Biochemist: The target is small ribosomal subunit protein bS6 from the Patescibacteria group: MKENKIKYQIVVVLDPKVEKKEVFIDKIGDFIDGMGAKVAKKENLGTKELAYEIKENNKADFWILNVESEKNLKFNDFNVFLNREVNVIRYLILK

The starting antibody Fv, numbered sequentially along each chain, is: VH: QVQLVQSGAEVKKPGASVKVSCKAFGYRFILYGIHWVRQAPGQGLEWVGWINLILDRTKYAQKFQGRVTMTRDTSISTAYMELSRLRSDDTAVYYCAREGSKGDKPWSDVWGQGTMVTVSS VL: DIQMTQSPSSVSASVGDRVTIACRASQDIDYYLNWYQQRPGKAPQLLIYAADNLQSGVPSRFSGSGSGTDFTLTINSLQPEDFATYYCQQTDSDTSTFGGGTKLEIK

This is the structural model for those sequences.
């Protein structure tokens, strides 16, 4: 029987002042592993400007976690986890 | 203050195209996606589609696939919706709305004022 | 597409009344259900997100409940400004859909 994997992209937008960004991204990956899923790839898109007109707090560091799962994931606990992280400006879960 | 300001009303002939703009003020534009929702006169709300500004990724309602294109220009904090091959039943007010700031599934917390598009012979 | 059925399509009520509006999804959407208010000639405004979370600035007389397929918006002690059309919206699917709306009219 061939298994169909469900794919998610999780975008994480970090405060550019965060130290050891890779360690923090690995922490998020560990949470995803605990959900029974696999982080297939991590991508750093680098630091980007957030808006044309804003001079302060106008930059952030962008990451994509490519996640694979055999089953639909429930993100309730993941949302609680990320919503408590002061260094996470924004996150998105795209299927 | 957070605001979305849309382009003015348009009158078009069947078969033409329309491009509606939505300029954002007062927030970090790229962080939030933009939804487009339309409302025909006397009718309910109809979701047209969405653009994610971080990934420049779009999703469109099935009935609009192949006729709608959603884009953005981050240098002027502006999102666009272009609808082609217009029909009379495309006559509606078209709204842009900002993606919500909480949770994993966005909702629309800030709305533009709407743009009336009239398609008539 | 996930179909959203609102009931009733219209309701007539008086200032001070309690009104409930129902929304039913064609499949389980967990709690990914929003409520919007639209006054005549105005853009919609968010009232409630994720089934039961009141949007900032919305009066506490508005409340939402439900999960899965059945959801309810409740307005306690109607005020004159509450006479409007109300829409539910599912955001569980990548392609969102709205209910048909419920028009709340003054009696």
């Amino acid at each position: 029987m061939k298994e169909n994997k469900i794919k998610y992209q999780i975008v994480v937008v970090l405060d550019p002042k965060v130290e050891k960004k890779e360690v923090f991204i690995d922490k998020i990956g560990d949470f995803i592993d605990g959900m029974g899923a696999k982080v297939a790839k991590k991508e750093n898109l680098g630091t980007k400007e957030l808006a044309y007109e804003i001079k302060e707090n106008n930059k952030a560091d962008f990451w994509i976690l490519n996640v694979e799962s055999e089953k639909n994931l429930k993100f309730n606990d993941f949302n609680v986890f990320l919503n408590r992280e002061v260094n996470v400006i924004r996150y998105l879960i795209l299927k | 203050q957070v605001q979305l300001v849309q382009s003015g009303a348009e009158v078009k002939k069947p078969g033409a195209s329309v491009k509606v703009s939505c300029k954002a003020f007062g927030y970090r534009f790229i962080l939030y996606g933009i939804h487009w929702v339309r409302q025909a006169p006397g009718q309910g709300l109809e979701w047209v589609g969405w653009i994610n500004l971080i990934l420049d990724r779009t999703k469109y309602a099935q009935k609009f696939q192949g006729r709608v294109t959603m884009t953005r220009d981050t240098s002027i904090s502006t999102a666009y919706m272009e609808l082609s091959r217009l029909r009379s039943d495309d006559t509606a007010v078209y709204y842009c709305a900002r993606e919500g700031s909480k949770g994993d599934k966005p909702w629309s917390d800030v709305w533009g004022q709407g743009t009336m598009v009239t398609v008539s012979s | 597409d996930i179909q959203m059925t609102q009931s009733p399509s219209s309701v007539s009520a008086s200032v001070g009344d309690r009104v409930t509006i129902a929304c039913r999804a064609s499949q389980d959407i967990d709690y990914y259900l929003n409520w919007y208010q639209q006054r005549p000639g105005k853009a919609p405004q968010l009232l409630i997100y994720a089934a039961d979370n009141l949007q900032s600035g919305v009066p506490s007389r508005f409340s939402g409940s439900g999960s899965g397929t059945d959801f309810t918006l409740t307005i306690n002690s109607l005020q004159p400004e509450d006479f409007a059309t109300y829409y539910c919206q599912q955001t569980d699917s990548d392609t969102s859909t709205f209910g048909g709306g419920t028009k709340l009219e003054i009696k």

What is the site like?

Structural biologist: It centres on target strands bearing hydrophobic Val11, Val13, Phe62 and Leu94, along with charged Arg90, and includes neighbouring loops and a helix. Every structure here is computed, and every verdict on binding is a prediction from the modelled interface rather than a measurement.

Biochemist: What does heavy-chain p.Ile30Gln + p.Ile54Arg + p.Gly103Asn do?

Structural biologist: Predicted binding is weaker. Originally, heavy-chain Ile30 rests against target Leu50, and heavy-chain Ile54 against target Val11 and Phe62. Polar replacements probably suit these greasy surfaces poorly, but the mutant cannot be placed reliably.

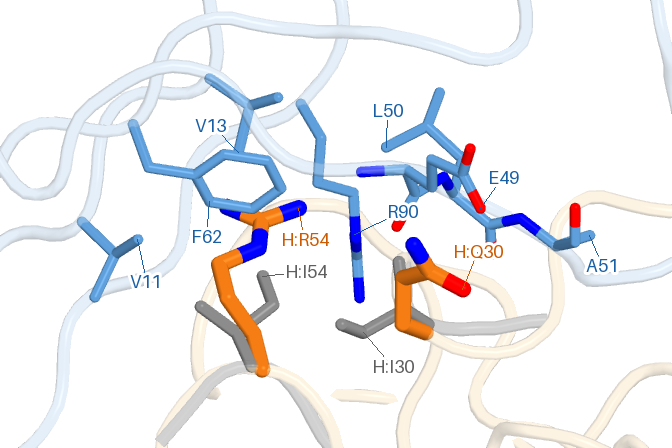
Heavy-chain p.Ile30Gln + p.Ile54Arg is overlaid on the earlier pose near target Val11, Leu50 and Phe62, with old side chains gray, new ones orange and target residues blue. Throughout, dashed lines are the polar contacts of just the one model drawn; the description keeps to bonds found in a majority of the models.

Biochemist: And heavy-chain p.Leu31Glu + p.Ile54Leu + p.Leu55Val?

Structural biologist: The predicted effect is negative. Heavy-chain Leu31 normally meets target Val13 and Leu50, while the other two positions cover target Val11. Burying a carboxylate could be costly, though there is no dependable pose to check.

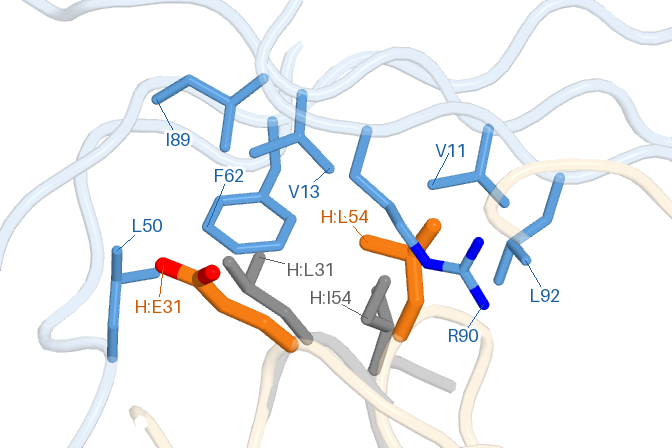
Heavy-chain p.Leu31Glu + p.Ile54Leu is overlaid on the earlier pose beside target Val11, Val13 and Leu50.

Biochemist: What about heavy-chain p.Arg28Pro + p.Gly100Glu?

Structural biologist: Predicted binding is far stronger, making this the incumbent. Heavy-chain Pro28 keeps arginine's contact with target Leu50 and adds target Ile54. Heavy-chain Glu100 forms a salt bridge with target Arg90, where glycine offered a backbone hydrogen bond. The pose shifts, and the heavy-chain Gly26 backbone bonds to target Tyr52. Either swap, or both, could be responsible.

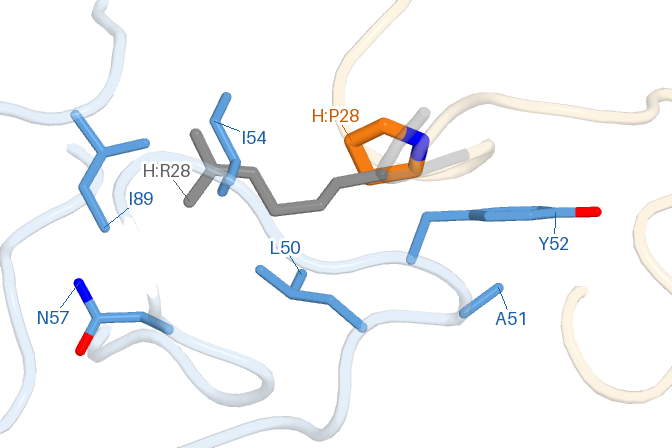
Heavy-chain p.Arg28Pro appears beside target Leu50, Tyr52 and Ile54.

Biochemist: How does heavy-chain p.Pro28Arg + p.Glu100Arg + light-chain p.Tyr31Asp fare?

Structural biologist: Its predicted effect is strongly negative. Heavy-chain Arg100 puts a positive charge beside target Arg90, probably turning attraction into repulsion, and heavy-chain Arg28 misses target Ile54. Light-chain position 31 has no lasting contact either way.

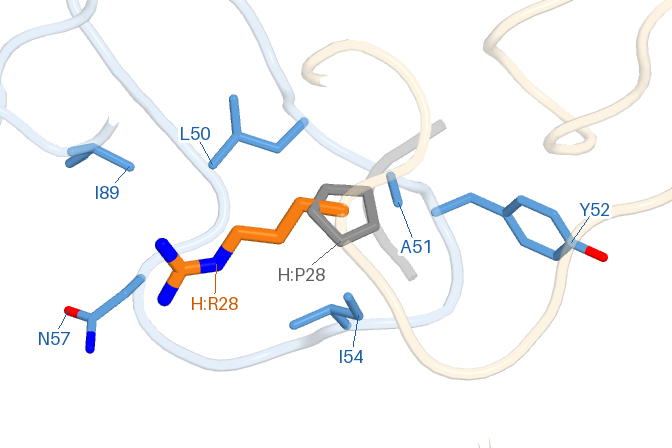
Heavy-chain p.Pro28Arg is shown with target Leu50 and Ile54.

Biochemist: And heavy-chain p.Pro28Arg + p.Glu100Gly + light-chain p.Ser93Asp?

Structural biologist: Much weaker binding is predicted. The salt bridge to target Arg90 goes, as do contacts with target Tyr52 and Ile54. New hydrogen bonds from heavy-chain Ser101 to that arginine apparently cannot compensate. Neither residue at light-chain position 93 steadily engages the target.

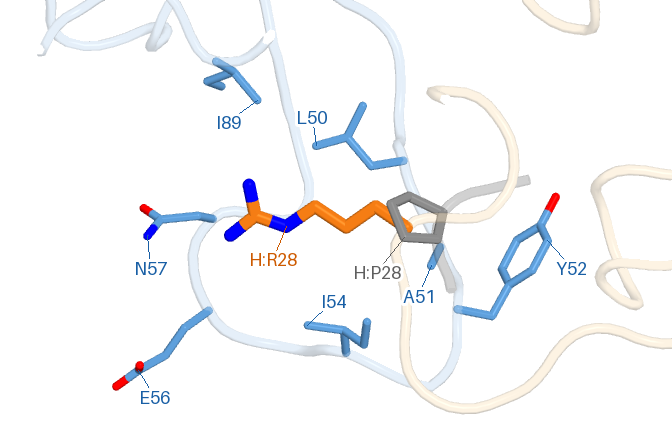
Heavy-chain p.Pro28Arg is drawn near target Leu50, Tyr52 and Ile54.

Biochemist: What happens with heavy-chain p.Leu31Trp + p.Gly103Ile + light-chain p.Tyr31Val?

Structural biologist: Predicted binding is far weaker. The incumbent's heavy-chain Leu31 nestles among target Val13, Leu50, Ile54, Phe62 and Arg90. Tryptophan may be too bulky there, but the accompanying swaps and an uncertain pose leave the cause open.

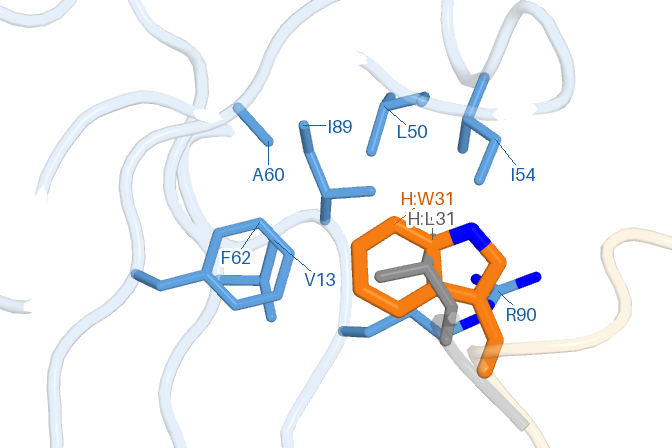
Heavy-chain p.Leu31Trp appears among target Val13, Leu50 and Phe62.

Biochemist: And light-chain p.Asp30Arg + p.Tyr31Asp?

Structural biologist: The predicted effect is positive, and this mutant becomes the incumbent. Light-chain Arg30 reaches target Asn72, whereas aspartate had no stable partner in the previous incumbent, and heavy-chain Lys59 gains a hydrogen bond to the target Lys95 backbone. However, the arginine approaches that target lysine's positive charge, and light-chain position 31 remains unengaged, so the contacts explain this only partly.

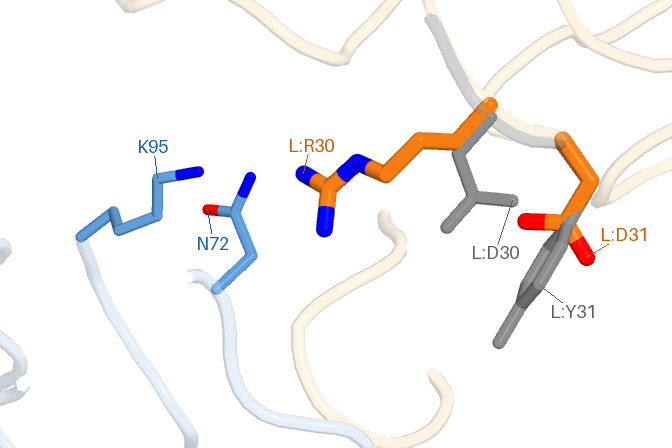
Light-chain p.Asp30Arg + p.Tyr31Asp is shown near target Asn72 and Lys95, with the old binder overlaid on the new pose.

Biochemist: What of heavy-chain p.Pro28Trp + p.Ile54Leu?

Structural biologist: It has a large negative predicted effect. Heavy-chain Trp28 trades target Ile54 for target Leu50, Tyr52 and Ile89, while heavy-chain Leu54 adds target Leu45 and Lys48. Yet heavy-chain Leu31, Asn52 and Leu55 lose contacts, suggesting that the new packing disturbs the surrounding fit.

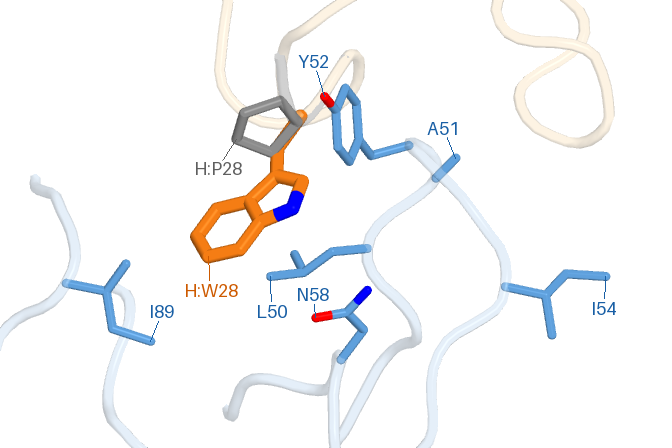
Heavy-chain p.Pro28Trp is drawn with target Leu50, Tyr52 and Ile89.

Biochemist: And heavy-chain p.Pro28Arg + p.Arg57Lys + light-chain p.Arg30Asp?

Structural biologist: Binding is predicted to be much weaker. Contacts with target Tyr52 and Ile54 again disappear as proline leaves. Heavy-chain Lys57 keeps arginine's hydrogen bond to target Gln9 but loses the target Lys95 backbone. Light-chain Asp30 only grazes target Lys74.

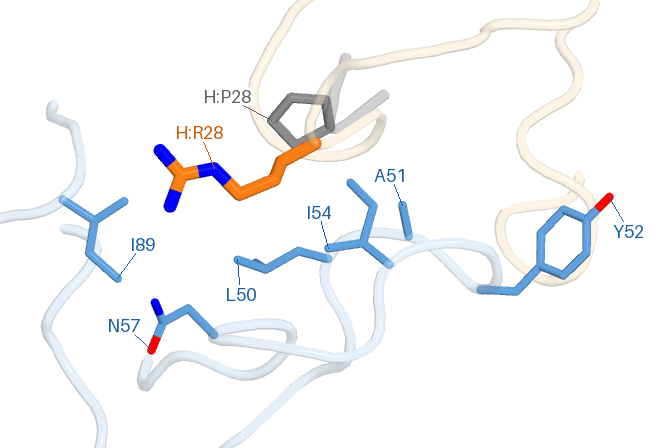
Heavy-chain p.Pro28Arg appears alongside target Tyr52 and Ile54.

Biochemist: How about heavy-chain p.Tyr27Leu + p.Asp104Val?

Structural biologist: The predicted effect is sharply negative. Heavy-chain Val104 retains target Ile93 but exchanges target Phe75 for Tyr8, while heavy-chain position 27 stays marginal. Losing the carboxylate, or the tyrosine's possible support of its own loop, may matter.

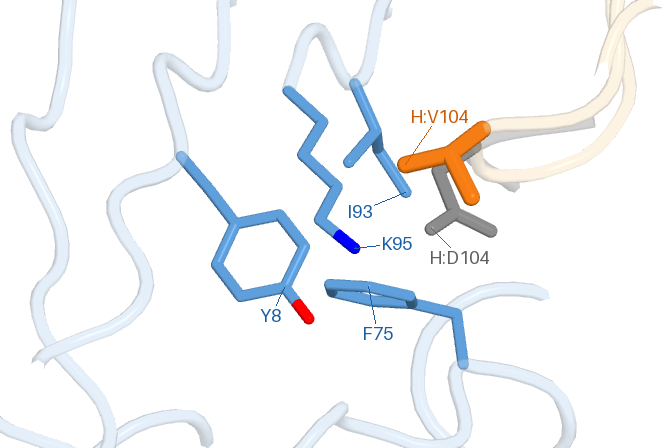
Heavy-chain p.Asp104Val is shown with target Tyr8, Phe75 and Ile93.

Biochemist: And heavy-chain p.Gly26Ala + p.Phe29Arg?

Structural biologist: Far weaker binding is predicted, with no trustworthy pose. In the incumbent, heavy-chain Gly26 bonds to target Tyr52, and heavy-chain Phe29 just brushes target Ala51. Glycine's backbone freedom and phenylalanine's bulk may both help shape this antibody loop.

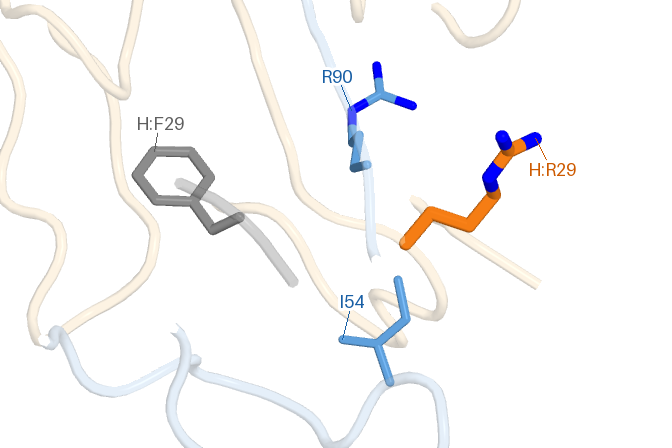
Heavy-chain p.Phe29Arg is overlaid on the earlier pose with target Ile54 and Arg90.

Biochemist: What does heavy-chain p.Glu99Thr + p.Gly103Asp give?

Structural biologist: Weaker predicted binding. Heavy-chain Thr99 loses a glancing contact with target Arg90. Heavy-chain Asp103 engages target Phe75 and Asn79 more fully than glycine, but heavy-chain Asp104 leaves target Phe75 and Ile93 for Tyr8 and Lys95. Heavy-chain Leu55 also loses target Val11, so lost packing may outweigh the gains.

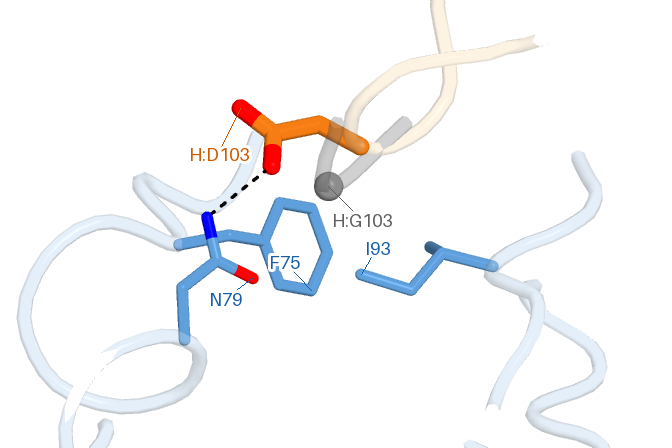
Heavy-chain p.Gly103Asp appears beside target Phe75, Asn79 and Ile93.

Biochemist: And light-chain p.Arg30Asp + p.Thr91Ser?

Structural biologist: The predicted effect is about neutral, so the incumbent stays. Light-chain position 30 exchanges packing against target Asn72 for a salt bridge with target Lys74, plausibly an even trade. Light-chain position 91 has no consistent target partner before or after.

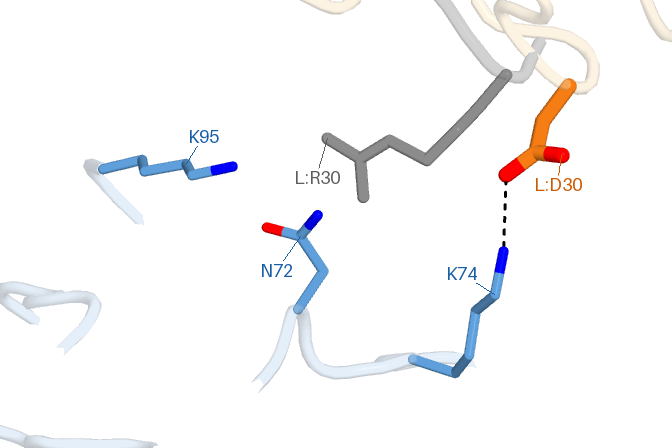
Light-chain p.Arg30Asp is drawn with target Asn72, Lys74 and Lys95.

Biochemist: What about heavy-chain p.Arg57Gln + light-chain p.Arg30His?

Structural biologist: Predicted binding is weaker. Heavy-chain Gln57 holds target Gln9 but not the target Lys95 backbone, perhaps lacking arginine's reach and branched hydrogen-bonding tip. Light-chain His30 gives up target Asn72 without finding another partner.

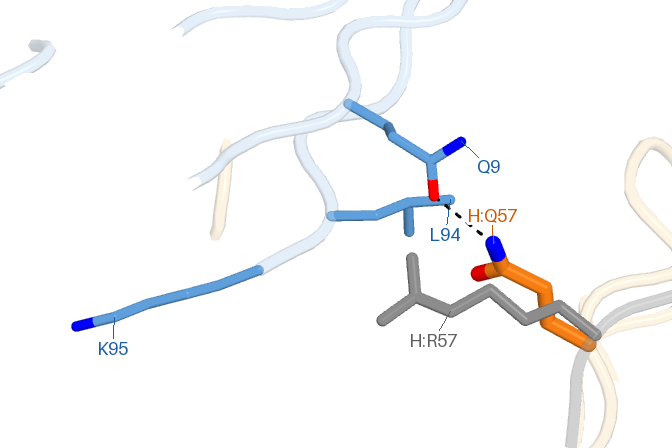
Heavy-chain p.Arg57Gln is shown near target Gln9 and Lys95.

Biochemist: And heavy-chain p.Lys102Tyr + p.Asp104Glu + light-chain p.Arg30Asp?

Structural biologist: Stronger predicted binding makes this the incumbent. Heavy-chain Tyr102 lies against target helix residues Asn79 and Asn83, where lysine hardly made contact. Heavy-chain Glu104 keeps target Phe75 and Ile93 and adds a hydrogen bond to target Asn79, plausibly through its extra length. Light-chain Asp30 pairs with target Lys74. The swaps' individual contributions are unresolved.

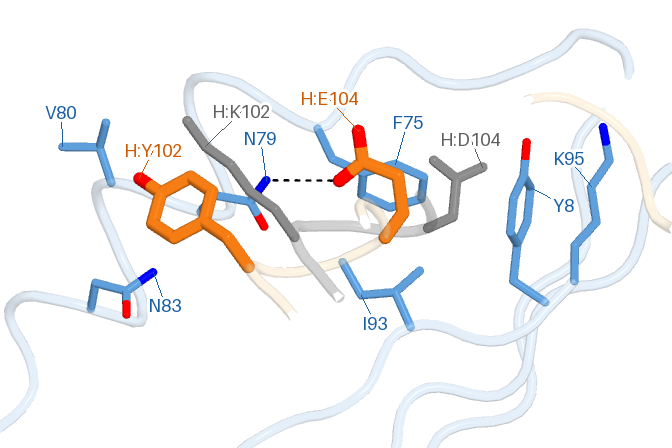
Heavy-chain p.Lys102Tyr + p.Asp104Glu appears with target Phe75, Asn79, Asn83 and Ile93.

Biochemist: How does heavy-chain p.Tyr32His + p.Asn52His + p.Gly103Ala compare?

Structural biologist: The predicted effect is strongly negative. Heavy-chain His32 scarcely reaches target Arg90, which tyrosine leaned against, while heavy-chain His52 preserves contact with target Leu94. Heavy-chain Ala103 meets target Phe75, but heavy-chain Glu104 loses its bond to target Asn79, perhaps because the added methyl nudges the loop.

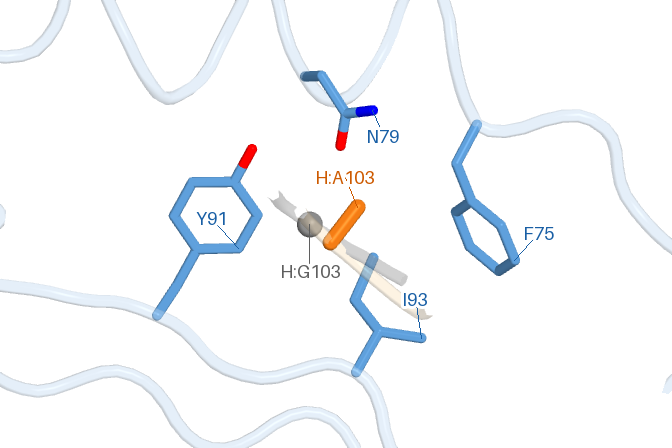
Heavy-chain p.Gly103Ala is drawn beside target Phe75 and Asn79.

Biochemist: And heavy-chain p.Arg57Lys + p.Tyr102His + p.Glu104Asp?

Structural biologist: Predicted binding is much weaker. Heavy-chain Lys57 misses the target Lys95 backbone, heavy-chain His102 bonds to target Asn79 but loses target Asn83, and heavy-chain Asp104 drops its bond to target Asn79. These conservative-looking swaps may all sacrifice reach.

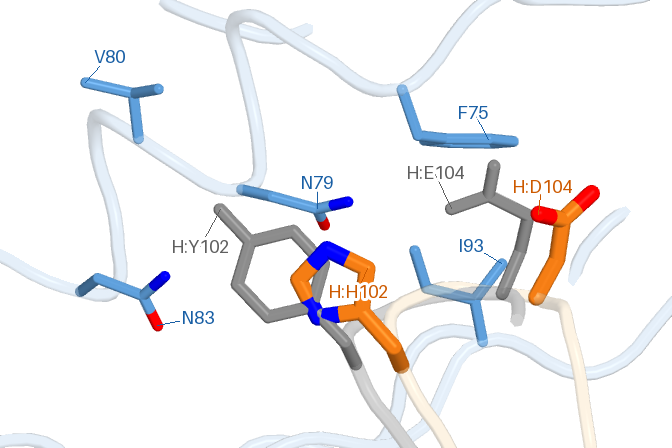
Heavy-chain p.Tyr102His + p.Glu104Asp is shown with target Phe75, Asn79 and Asn83.

Biochemist: Which design ranks best overall?

Structural biologist: The one carrying heavy-chain p.Arg28Pro + p.Gly100Glu + p.Lys102Tyr + p.Asp104Glu + light-chain p.Tyr31Asp. Its interface is confidently modelled, and predicted binding is far stronger than at the start: VH: QVQLVQSGAEVKKPGASVKVSCKAFGYPFILYGIHWVRQAPGQGLEWVGWINLILDRTKYAQKFQGRVTMTRDTSISTAYMELSRLRSDDTAVYYCAREESYGEKPWSDVWGQGTMVTVSS VL: DIQMTQSPSSVSASVGDRVTIACRASQDIDDYLNWYQQRPGKAPQLLIYAADNLQSGVPSRFSGSGSGTDFTLTINSLQPEDFATYYCQQTDSDTSTFGGGTKLEIK

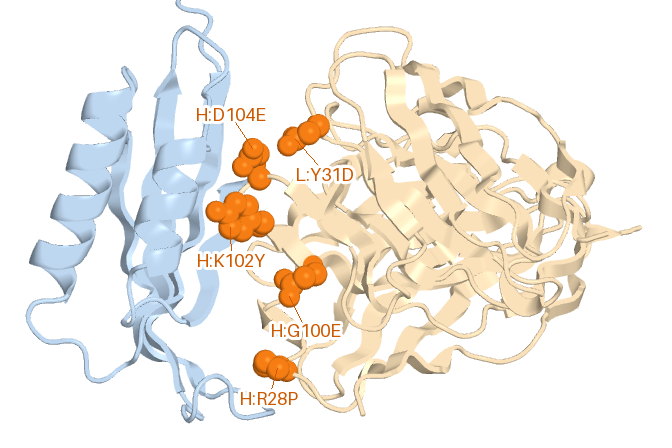
The whole final complex shows the target pale blue, the binder pale orange and side chains differing from the start as orange spheres.

Biochemist: So what does this target want from a binder?

Structural biologist: The predictions favor medium-sized hydrophobic side chains, heavy-chain Leu31, Ile54 and Leu55, over the target's strands, with heavy-chain Gly26 and compact Pro28 beside target Tyr52 and Ile54. Target Arg90 suits acidic heavy-chain Glu100 and aromatic Tyr32, while heavy-chain Arg57 spans target Gln9 and the target Lys95 backbone. At the target's helix, they favor heavy-chain Tyr102 and Glu104. Light-chain position 30 appears to accept aspartate or arginine.

They disfavor charge on the hydrophobic patch, positive charge facing target Arg90, oversized residues at heavy-chain positions 28 and 31, and replacing heavy-chain Gly103. Because the swaps come in groups, each preference remains an inference.